Nuclear transport factor 2 presents a binder with a mixed chemical problem at this site. Its helices expose aliphatic and aromatic side chains, while polar and charged groups line the edges, so a partner has to cover the nonpolar surface without stranding those groups away from water. The binder here is a nanobody, and both chains are numbered sequentially, without an antibody scheme. Every structure and every verdict on binding comes from computation, not measurement.

Target sequence: MADFQSIAQQFVTFYYQTFDGNRAGLAPLYRDHSMLTFETSAIQGVAGIIEKLTSLPFQKVQHQVSTLDAQPSGEHGGILVLVTGALLVDEEKNPMNYTQTFQLMPDGAGSYFVLNDVFRLIYNA

Starting nanobody: QWQLVESGGGLVQAGGSLRLSCTASGFTVSSFFMGWYRQTAGNEREWVALILRRGETIYADSVKGRFTISRDNAKNTVYLQMNSLKPEDTAVYYCTAISINPNFEQTQYWGQGTPVTVSS

The predicted pose of the binder on its target:
């Protein structure tokens, strides 16, 4: 498995476990210049991003990953990650389908941070 | 060996103020994302505030504008100034330190907690 595939898998596993258990714990993954689009809300910066994620009206949430794709991105060591899956919220019977794209960038200390993060629920027509 | 020791909790009337302190030993507070969580009986710990390594601060909606987190690197201490306290702020307050290593593994340290009671 190529290094970028392994990095993407480790990141996605950590991201959703932390999102589902302790969303404020995602703060170390973002920077002042990171951007999140969550549905139609666009936010820049760690503070705004974490405020958005922690203010979502979920008591319980569980991300299930159906597919994960990863590619080297750009000429500076970035990794583009695409996830599709199902989201279980609170006591809802039906999972909601979602897609999420992450642009990971080297942080200069042997790890990665999230430069861009785009999340969309996928609705049937 | 690491340790986080909270202090400053107590009983206060609604509208009052308290300042919580959290002193770290065994690691440097500026190397971690420091924060405060709180817990009421029968519930999970709820996030209150974070201070990032560069000093930016982030607050839960329920405390925004009333609580202020700050850090004194020379004393290796993090503070939570709590103003305009409400009965719903009654909880055990926990200091925490969060770090993520290059393999996306989280290390999180917790203090033992300091109780805060806000009477109406």
């Amino acid at each position: 498995m190529a290094d970028f595939q392994s990095i993407a898998q480790q990141f996605v596993t950590f991201y959703y476990q932390t999102f589902d258990g302790n969303r404020a714990g995602l703060a170390p993954l973002y920077r002042d210049h990171s951007m999140l689009t969550f549905e139609t809300s666009a936010i820049q910066g760690v503070a705004g991003i974490i405020e958005k994620l922690t203010s979502l009206p979920f008591q319980k949430v569980q991300h299930q990953v159906s597919t994960l794709d990863a590619q080297p991105s750009g000429e500076h060591g970035g990794i583009l990650v695409l996830v599709t899956g199902a989201l279980l919220v609170d006591e809802e019977k039906n999972p909601m389908n979602y897609t999420q794209t992450f642009q990971l960038m080297p942080d200069g200390a042997g790890s990665y941070f999230v430069l861009n993060d785009v999340f969309r629920l996928i609705y049937n027509a | 060996q690491w340790q986080l020791v909270e202090s400053g909790g107590g009983l206060v009337q609604a509208g009052g103020s308290l300042r919580l302190s959290c002193t770290a030993s065994g690691f440097t507070v500026s190397s971690f994302f420091m924060g405060w969580y709180r817990q009421t009986a029968g519930n999970e710990r709820e996030w209150v505030a974070l201070i990032l390594r560069r000093g930016e601060t982030i607050y839960a909606d329920s405390v925004k504008g009333r609580f202020t987190i700050s850090r004194d690197n020379a004393k290796n201490t993090v503070y939570l100034q709590m103003n305009s306290l409400k009965p719903e702020d009654t909880a055990v307050y926990y200091c925490t330190a969060i770090s993520i290593n290059p393999n996306f593994e989280q290390t999180q340290y917790w203090g033992q907690g300091t109780p805060v009671t806000v009477s109406s």

In the starting model, the binder's CDR3 lies against the target helices bearing Phe14 and Pro28 and reaches the loop at Ser111. CDR1 also meets target Pro28, and CDR2 covers the helix bearing Val46 and Ile50. Each step makes one or two swaps in the parent sequence, the best design up to that point, and is judged against it.

## Step 1: L50K

Variant L50K, modelled against the target, shows a large loss in affinity and is set aside. Leu50 in CDR2 only grazes target Ala24 and Ala27, yet with lysine no reliable binding mode emerges. These alanines probably offer a charge no compensation for lost water.

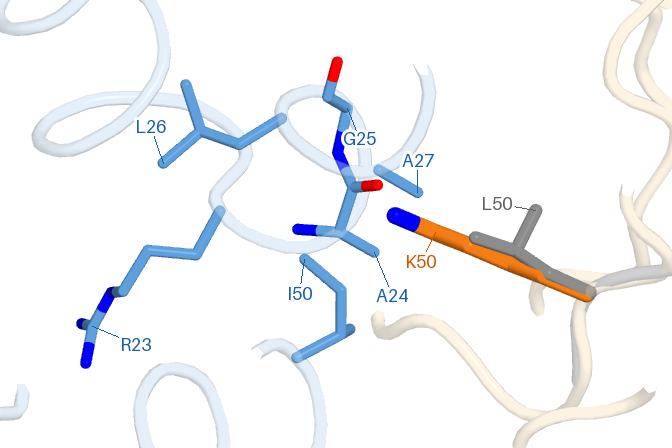
L50K overlaid on the parent pose, with the old side chain gray, the new one orange, and target residues including Ala24, Ala27 and Ile50 blue. Throughout, dashed lines are the polar contacts of just the one model drawn; only those that persist from model to model count as bonds in the text.

## Step 2: Q106S

All told, the Q106S variant is predicted to bind more strongly, and it becomes the parent sequence. Glutamine and serine at this CDR3 position both rest against target Phe14, so the contacts do not explain the gain.

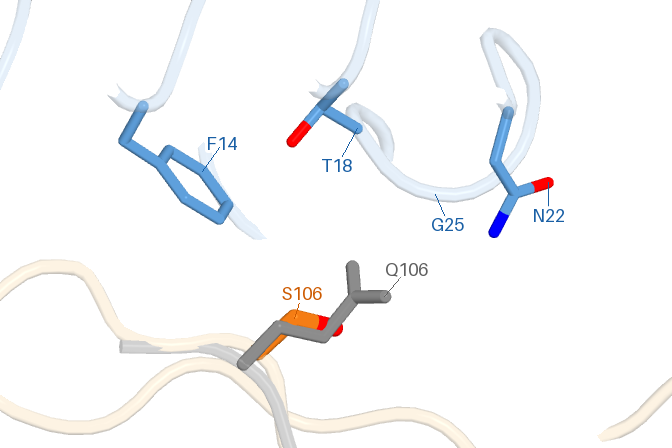
Q106S beside target Phe14, Thr18, Asn22 and Gly25.

## Step 3: N101S and F104K

Swapping in N101S and F104K is expected to leave a far weaker binder, and the pair is dropped. In the parent's CDR3, Asn101 brushes target Ser111, while Phe104 nestles among target Gln10, Phe11, Phe14, Leu29 and Tyr112. The variant cannot be placed with confidence, and this step alone cannot divide the blame.

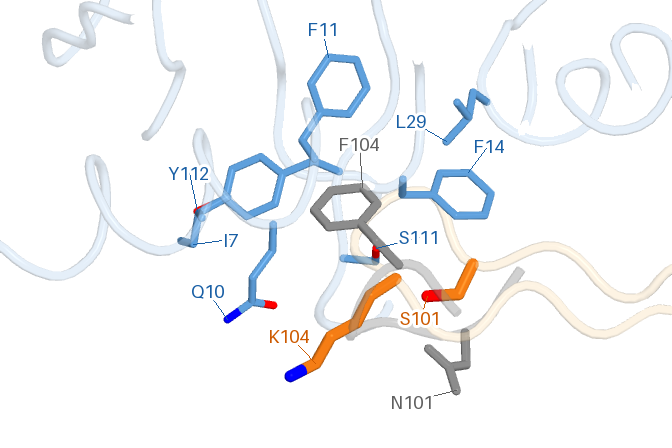
N101S and F104K overlaid on the parent pose, near target Phe11, Phe14 and Ser111.

## Step 4: L52W

If the binder acquires L52W, the complex is predicted to be less stable, so leucine stays. Leu52 in CDR2 lies against target Val46 and Ala47, whereas tryptophan keeps only Val46. The rigid indole may fit this helical surface less closely.

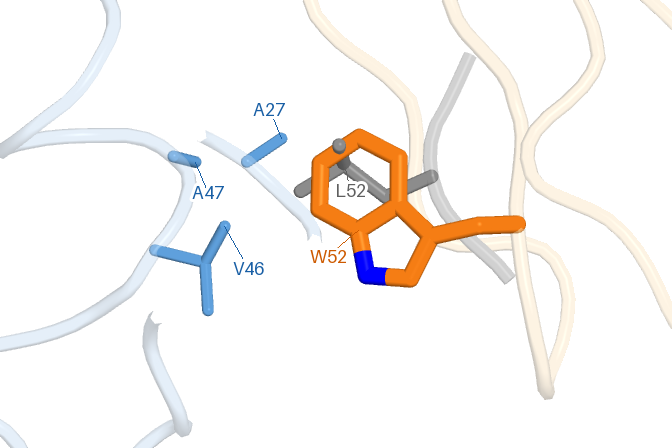
L52W with target Ala27, Val46 and Ala47.

## Step 5: F104K

Variant F104K shows a large computed loss in affinity and is rejected. The binder gives up the ring seated among target Phe11, Phe14, Leu29 and Tyr112, and no dependable pose remains. A flexible, charged chain presumably suits this largely aromatic pocket poorly, and the swap is enough to account for step 3.

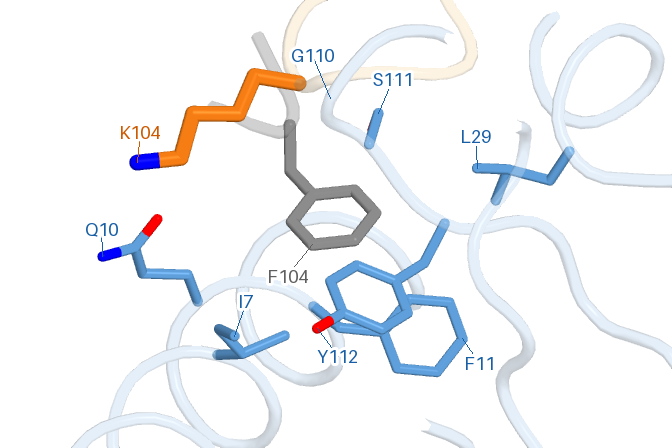
F104K overlaid on the parent pose, among target Phe11, Leu29 and Tyr112.

## Step 6: F33W

The F33W variant is predicted to bind far more weakly and is not kept. Phe33 in CDR1 sits on target Ala27 and Pro28, while tryptophan leaves the binder's placement uncertain. Since both residues are aromatic, limited room is a plausible cause.

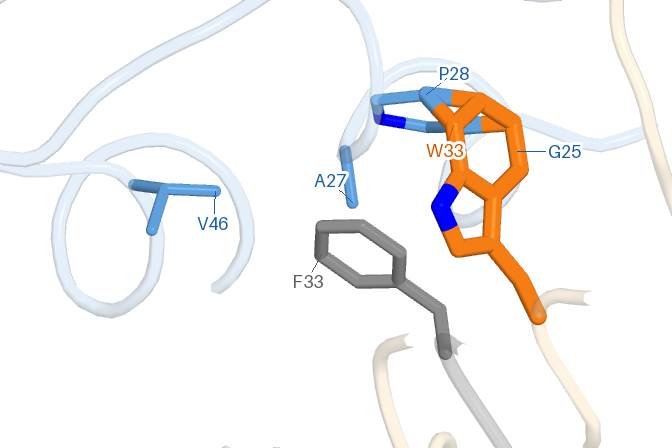
F33W near target Ala27, Pro28 and Val46.

## Step 7: N101S

Swapping in N101S is expected to make a stronger binder, and it joins Q106S in the parent sequence. Serine, like asparagine, only skims target Ser111. Elsewhere, binder Ile98 gains contact with target Pro28, and binder Pro102 leaves target Gly110. The smaller residue may let CDR3 settle differently, a benefit evidently masked by F104K in step 3.

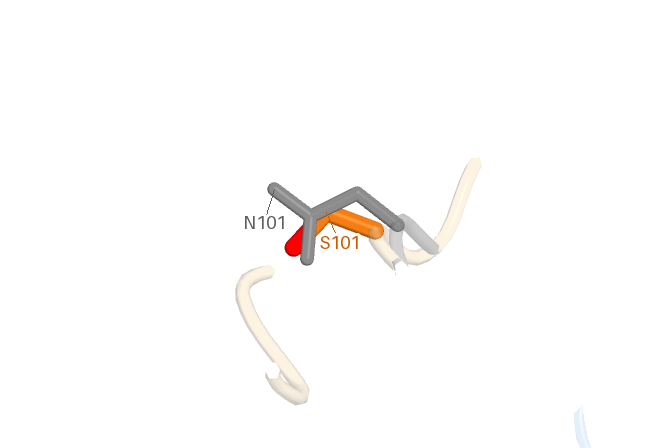
N101S, with no target residue near enough to be drawn.

## Step 8: P102N

With P102N, the modelled complex is less stable, and proline is retained. The backbone of Pro102 in CDR3 hydrogen-bonds to target Ser111, and asparagine trades that bond for packing against target Gly110 and Ser111. Contacts shift farther away too, with binder Leu52, Ile58 and Ile98 losing target Ala47, Glu51 and Pro28, respectively. Proline's ring may hold the loop in a useful shape.

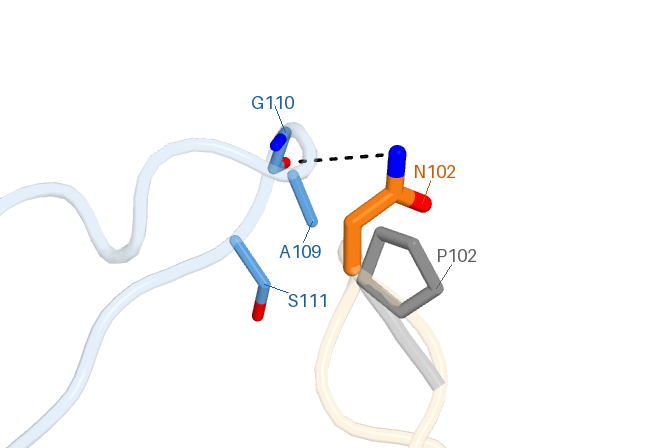
P102N beside target Ala109, Gly110 and Ser111.

## Step 9: I100L

Variant I100L shows a large predicted loss in affinity and is discarded. Both isomers at this CDR3 position touch target Phe14, Pro28 and Leu29, although binder Ile98 loses Pro28 and binder Arg53 moves away from the like charge of target Arg31. These changes hardly explain so large an effect. Isoleucine's branching next to the backbone may matter for fit or loop shape.

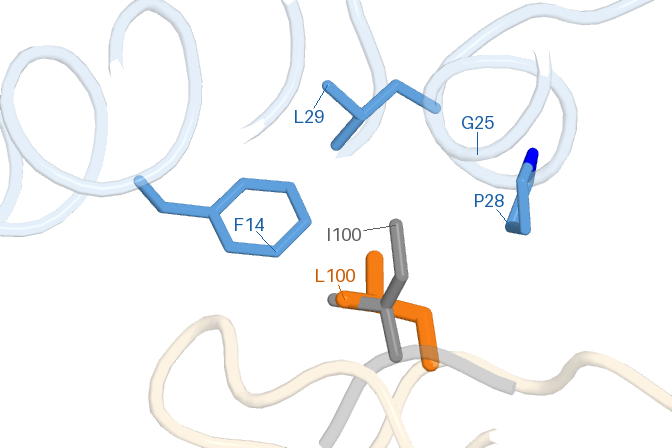
I100L against target Phe14, Pro28 and Leu29.

## Step 10: F33V

All told, the F33V variant is predicted to bind about as well as the parent sequence, which stays unchanged. Valine keeps target Pro28 but gives up Ala27, while binder Pro102 regains target Gly110. An aromatic ring therefore seems dispensable at this CDR1 position.

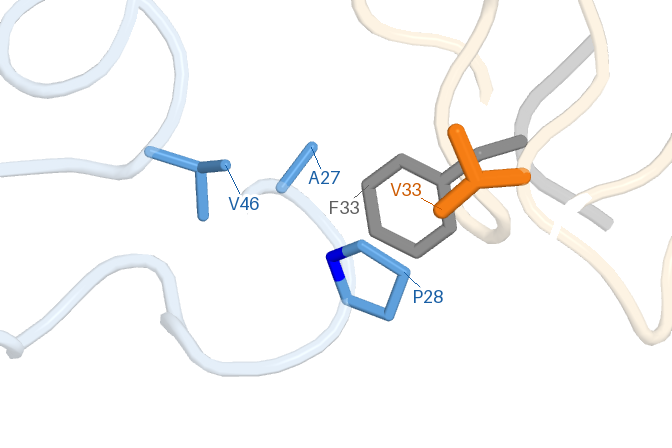
F33V near target Ala27, Pro28 and Val46.

## Step 11: F104N and Q108R

Swapping in F104N and Q108R is expected to leave a much weaker binder, and neither is kept. The swaps replace both the pocket-filling ring and Gln108 of CDR3, which hydrogen-bonds to target Asn22, and no trustworthy pose results. Polar asparagine is probably a poor match for the pocket, but arginine may also contribute.

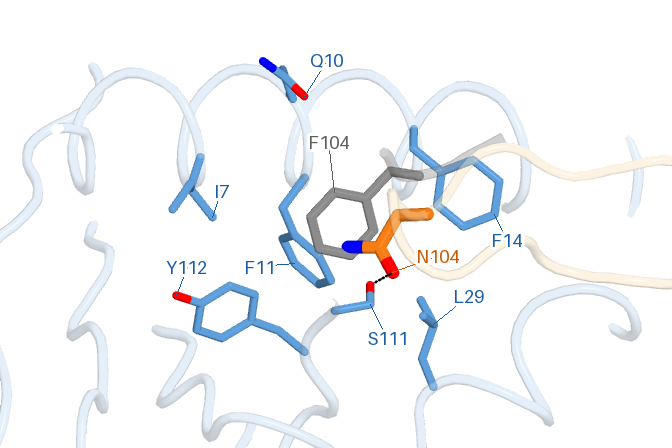
F104N among target Phe11, Phe14, Leu29 and Tyr112.

## Step 12: L52Y and F104D

If the binder acquires L52Y and F104D, the predicted complex is far less stable, so the parent stands. No convincing placement is found. Tyrosine adds bulk where binder Leu52 meets target Val46 and Ala47, and aspartate brings charge where binder Phe104 meets the target's aromatic rings. Either could hurt, judging from steps 4 and 5.

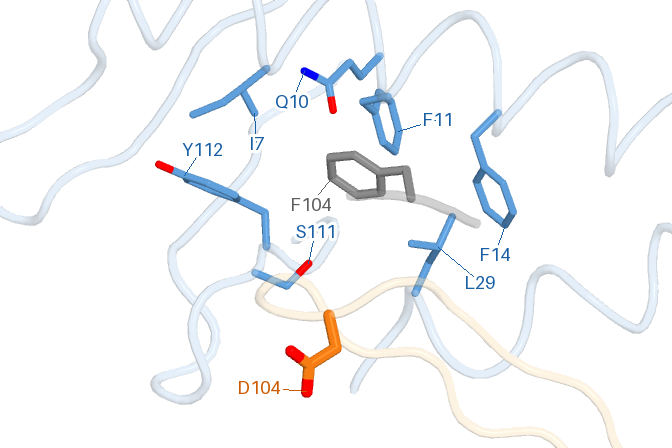
F104D overlaid on the parent pose, among target Phe11, Phe14 and Tyr112.

## Step 13: I58Y and I98Y

The variant with I58Y and I98Y shows a large computed loss in affinity and is set aside. In CDR2, Ile58 touches target Ala47, Ile50 and Glu51, whereas Tyr58 meets Val46 instead. In CDR3, Tyr98 keeps isoleucine's contact with target Pro28 and adds Phe14 and Gly25, hydrogen-bonding to the glycine's backbone.

The whole binder shifts, however: its Leu52 leaves target Val46 and Ala47, and its Asp61 approaches the similarly charged target Glu51. The added bulk may force this displacement, though neither swap is tested alone.

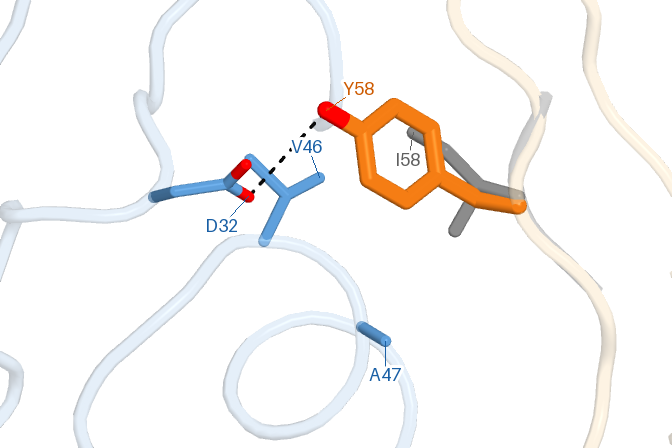
I58Y with the parent overlaid on the new pose, near target Asp32, Val46 and Ala47.

## Step 14: F104E and E105F

The variant carrying F104E and E105F is predicted to bind far more weakly and is rejected. Binder Glu105 originally just brushes target Phe14. After the exchange, Glu104 takes that marginal role, and Phe105 meets target Gln10, Phe11, Phe14 and Leu29, but not Tyr112. Binder Ile100 also loses target Phe14 and Leu29, suggesting that delivering the ring from the next position disturbs the neighbouring packing.

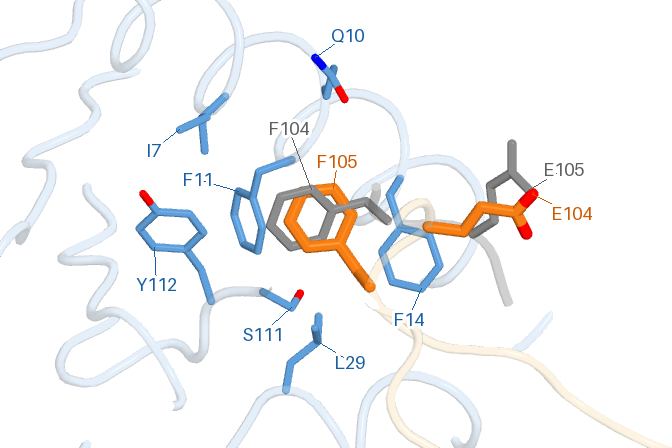
F104E and E105F with target Gln10, Phe11, Phe14, Leu29 and Tyr112.

## Step 15: I58Y and S101H

Swapping in I58Y and S101H is expected to give a far weaker binder, and both are dropped. Larger rings replace binder Ile58, on target Ala47, Ile50 and Glu51, and binder Ser101, at the edge of target Ser111. The resulting pose is uncertain. I58Y recurs from step 13, which makes it suspect without clearing histidine.

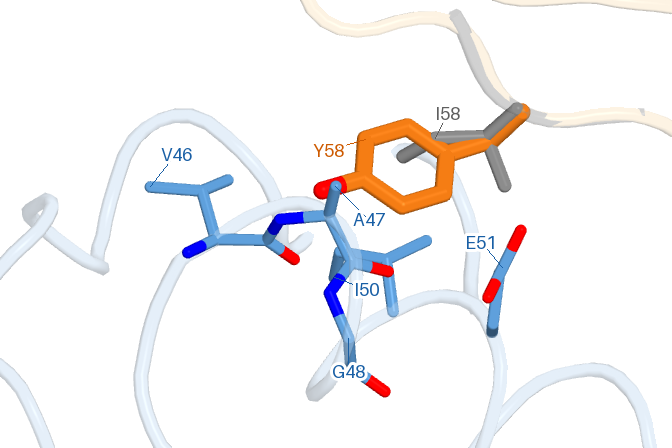
I58Y overlaid on the parent pose, beside target Ala47, Ile50 and Glu51.

## Step 16: F33G and F104S

With F33G and F104S, the modelled complex is much less stable, and the parent sequence is retained. Glycine leaves no side chain to cover target Ala27 and Pro28, and serine is probably too small and polar for the pocket around target Phe11. No reliable pose emerges, and the two effects cannot be separated.

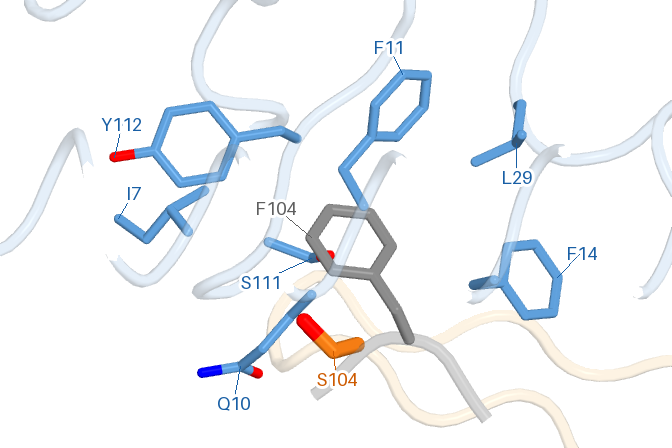
F104S overlaid on the parent pose, among target Phe11, Phe14 and Leu29.

## Step 17: P102S

Variant P102S shows a large predicted loss in affinity and is not adopted. Serine still touches target Ser111, but the backbone hydrogen bond disappears, as it does with asparagine. This supports a loop-shaping role for binder Pro102, although the contacts do not settle why serine costs more.

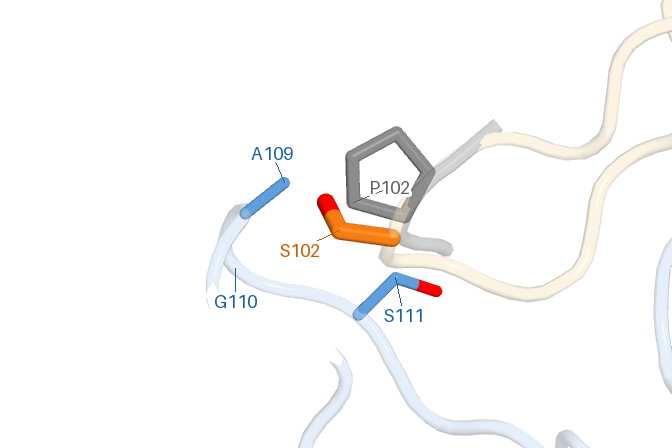
P102S beside target Ala109, Gly110 and Ser111.

## Step 18: F33P and N103D

All told, the variant with F33P and N103D is predicted to bind more strongly, and both swaps are carried forward. In CDR1, proline covers target Ala27 and Pro28 as phenylalanine does. In CDR3, aspartate, like asparagine, only grazes target Gln10. Proline may supply the same nonpolar contact more compactly, but the unchanged contacts do not explain the gain, and neither swap can be credited alone.

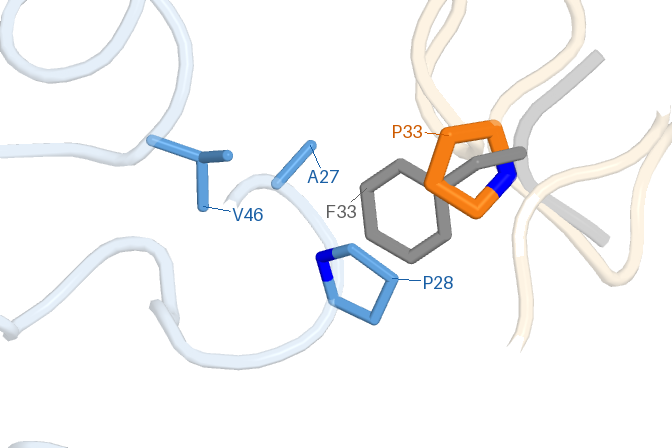
F33P near target Ala27, Pro28 and Val46.

## The interface as a whole

The best design of the series combines F33P, N101S, N103D and Q106S. Its interface is modelled with confidence, and it is predicted to bind far more strongly than the starting nanobody.

Final sequence: QWQLVESGGGLVQAGGSLRLSCTASGFTVSSFPMGWYRQTAGNEREWVALILRRGETIYADSVKGRFTISRDNAKNTVYLQMNSLKPEDTAVYYCTAISISPDFESTQYWGQGTPVTVSS

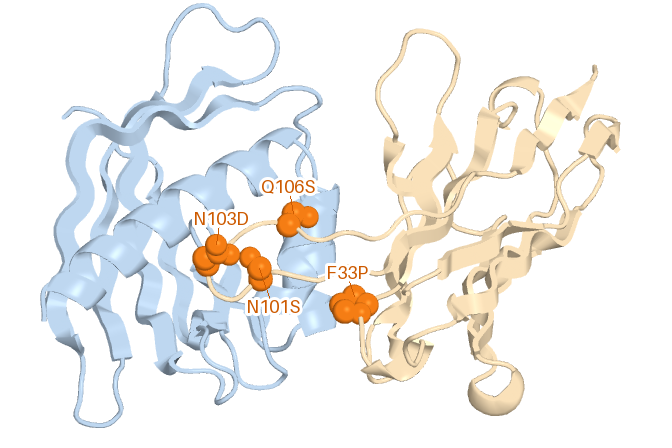
The whole final complex, with the target pale blue, the binder pale orange and the side chains changed by F33P, N101S, N103D and Q106S as orange spheres.

The predictions favor a binder whose CDR3 lays closely fitted nonpolar side chains on the target's helices. Binder Phe104 fills the pocket formed by target Gln10, Phe11, Phe14, Leu29 and Tyr112, and binder Ile100 covers target Phe14, Pro28 and Leu29, where even leucine is a poor substitute. In the same loop, proline is preferred at 102, with its backbone bond to target Ser111, and serine is preferred over the larger amides at 101 and 106.

Around this core, the models favor moderate aliphatic residues at binder positions 52, 58 and 98. Position 33 needs only a compact nonpolar side chain: valine suffices, and proline does well in company with Asp103. Polar contacts complete the interface, with binder Tyr37 and Gln108 hydrogen-bonding to target Asn22 and binder Arg54 forming a salt bridge with target Asp32, though no step isolates their value.

On the binder, the predictions argue against lysine at 50, charged or polar replacements for Phe104, moving that ring along the loop, and giving up Pro102. They also disfavor tryptophan at 33 or 52 and, on the weaker evidence of paired swaps, tyrosine at 58.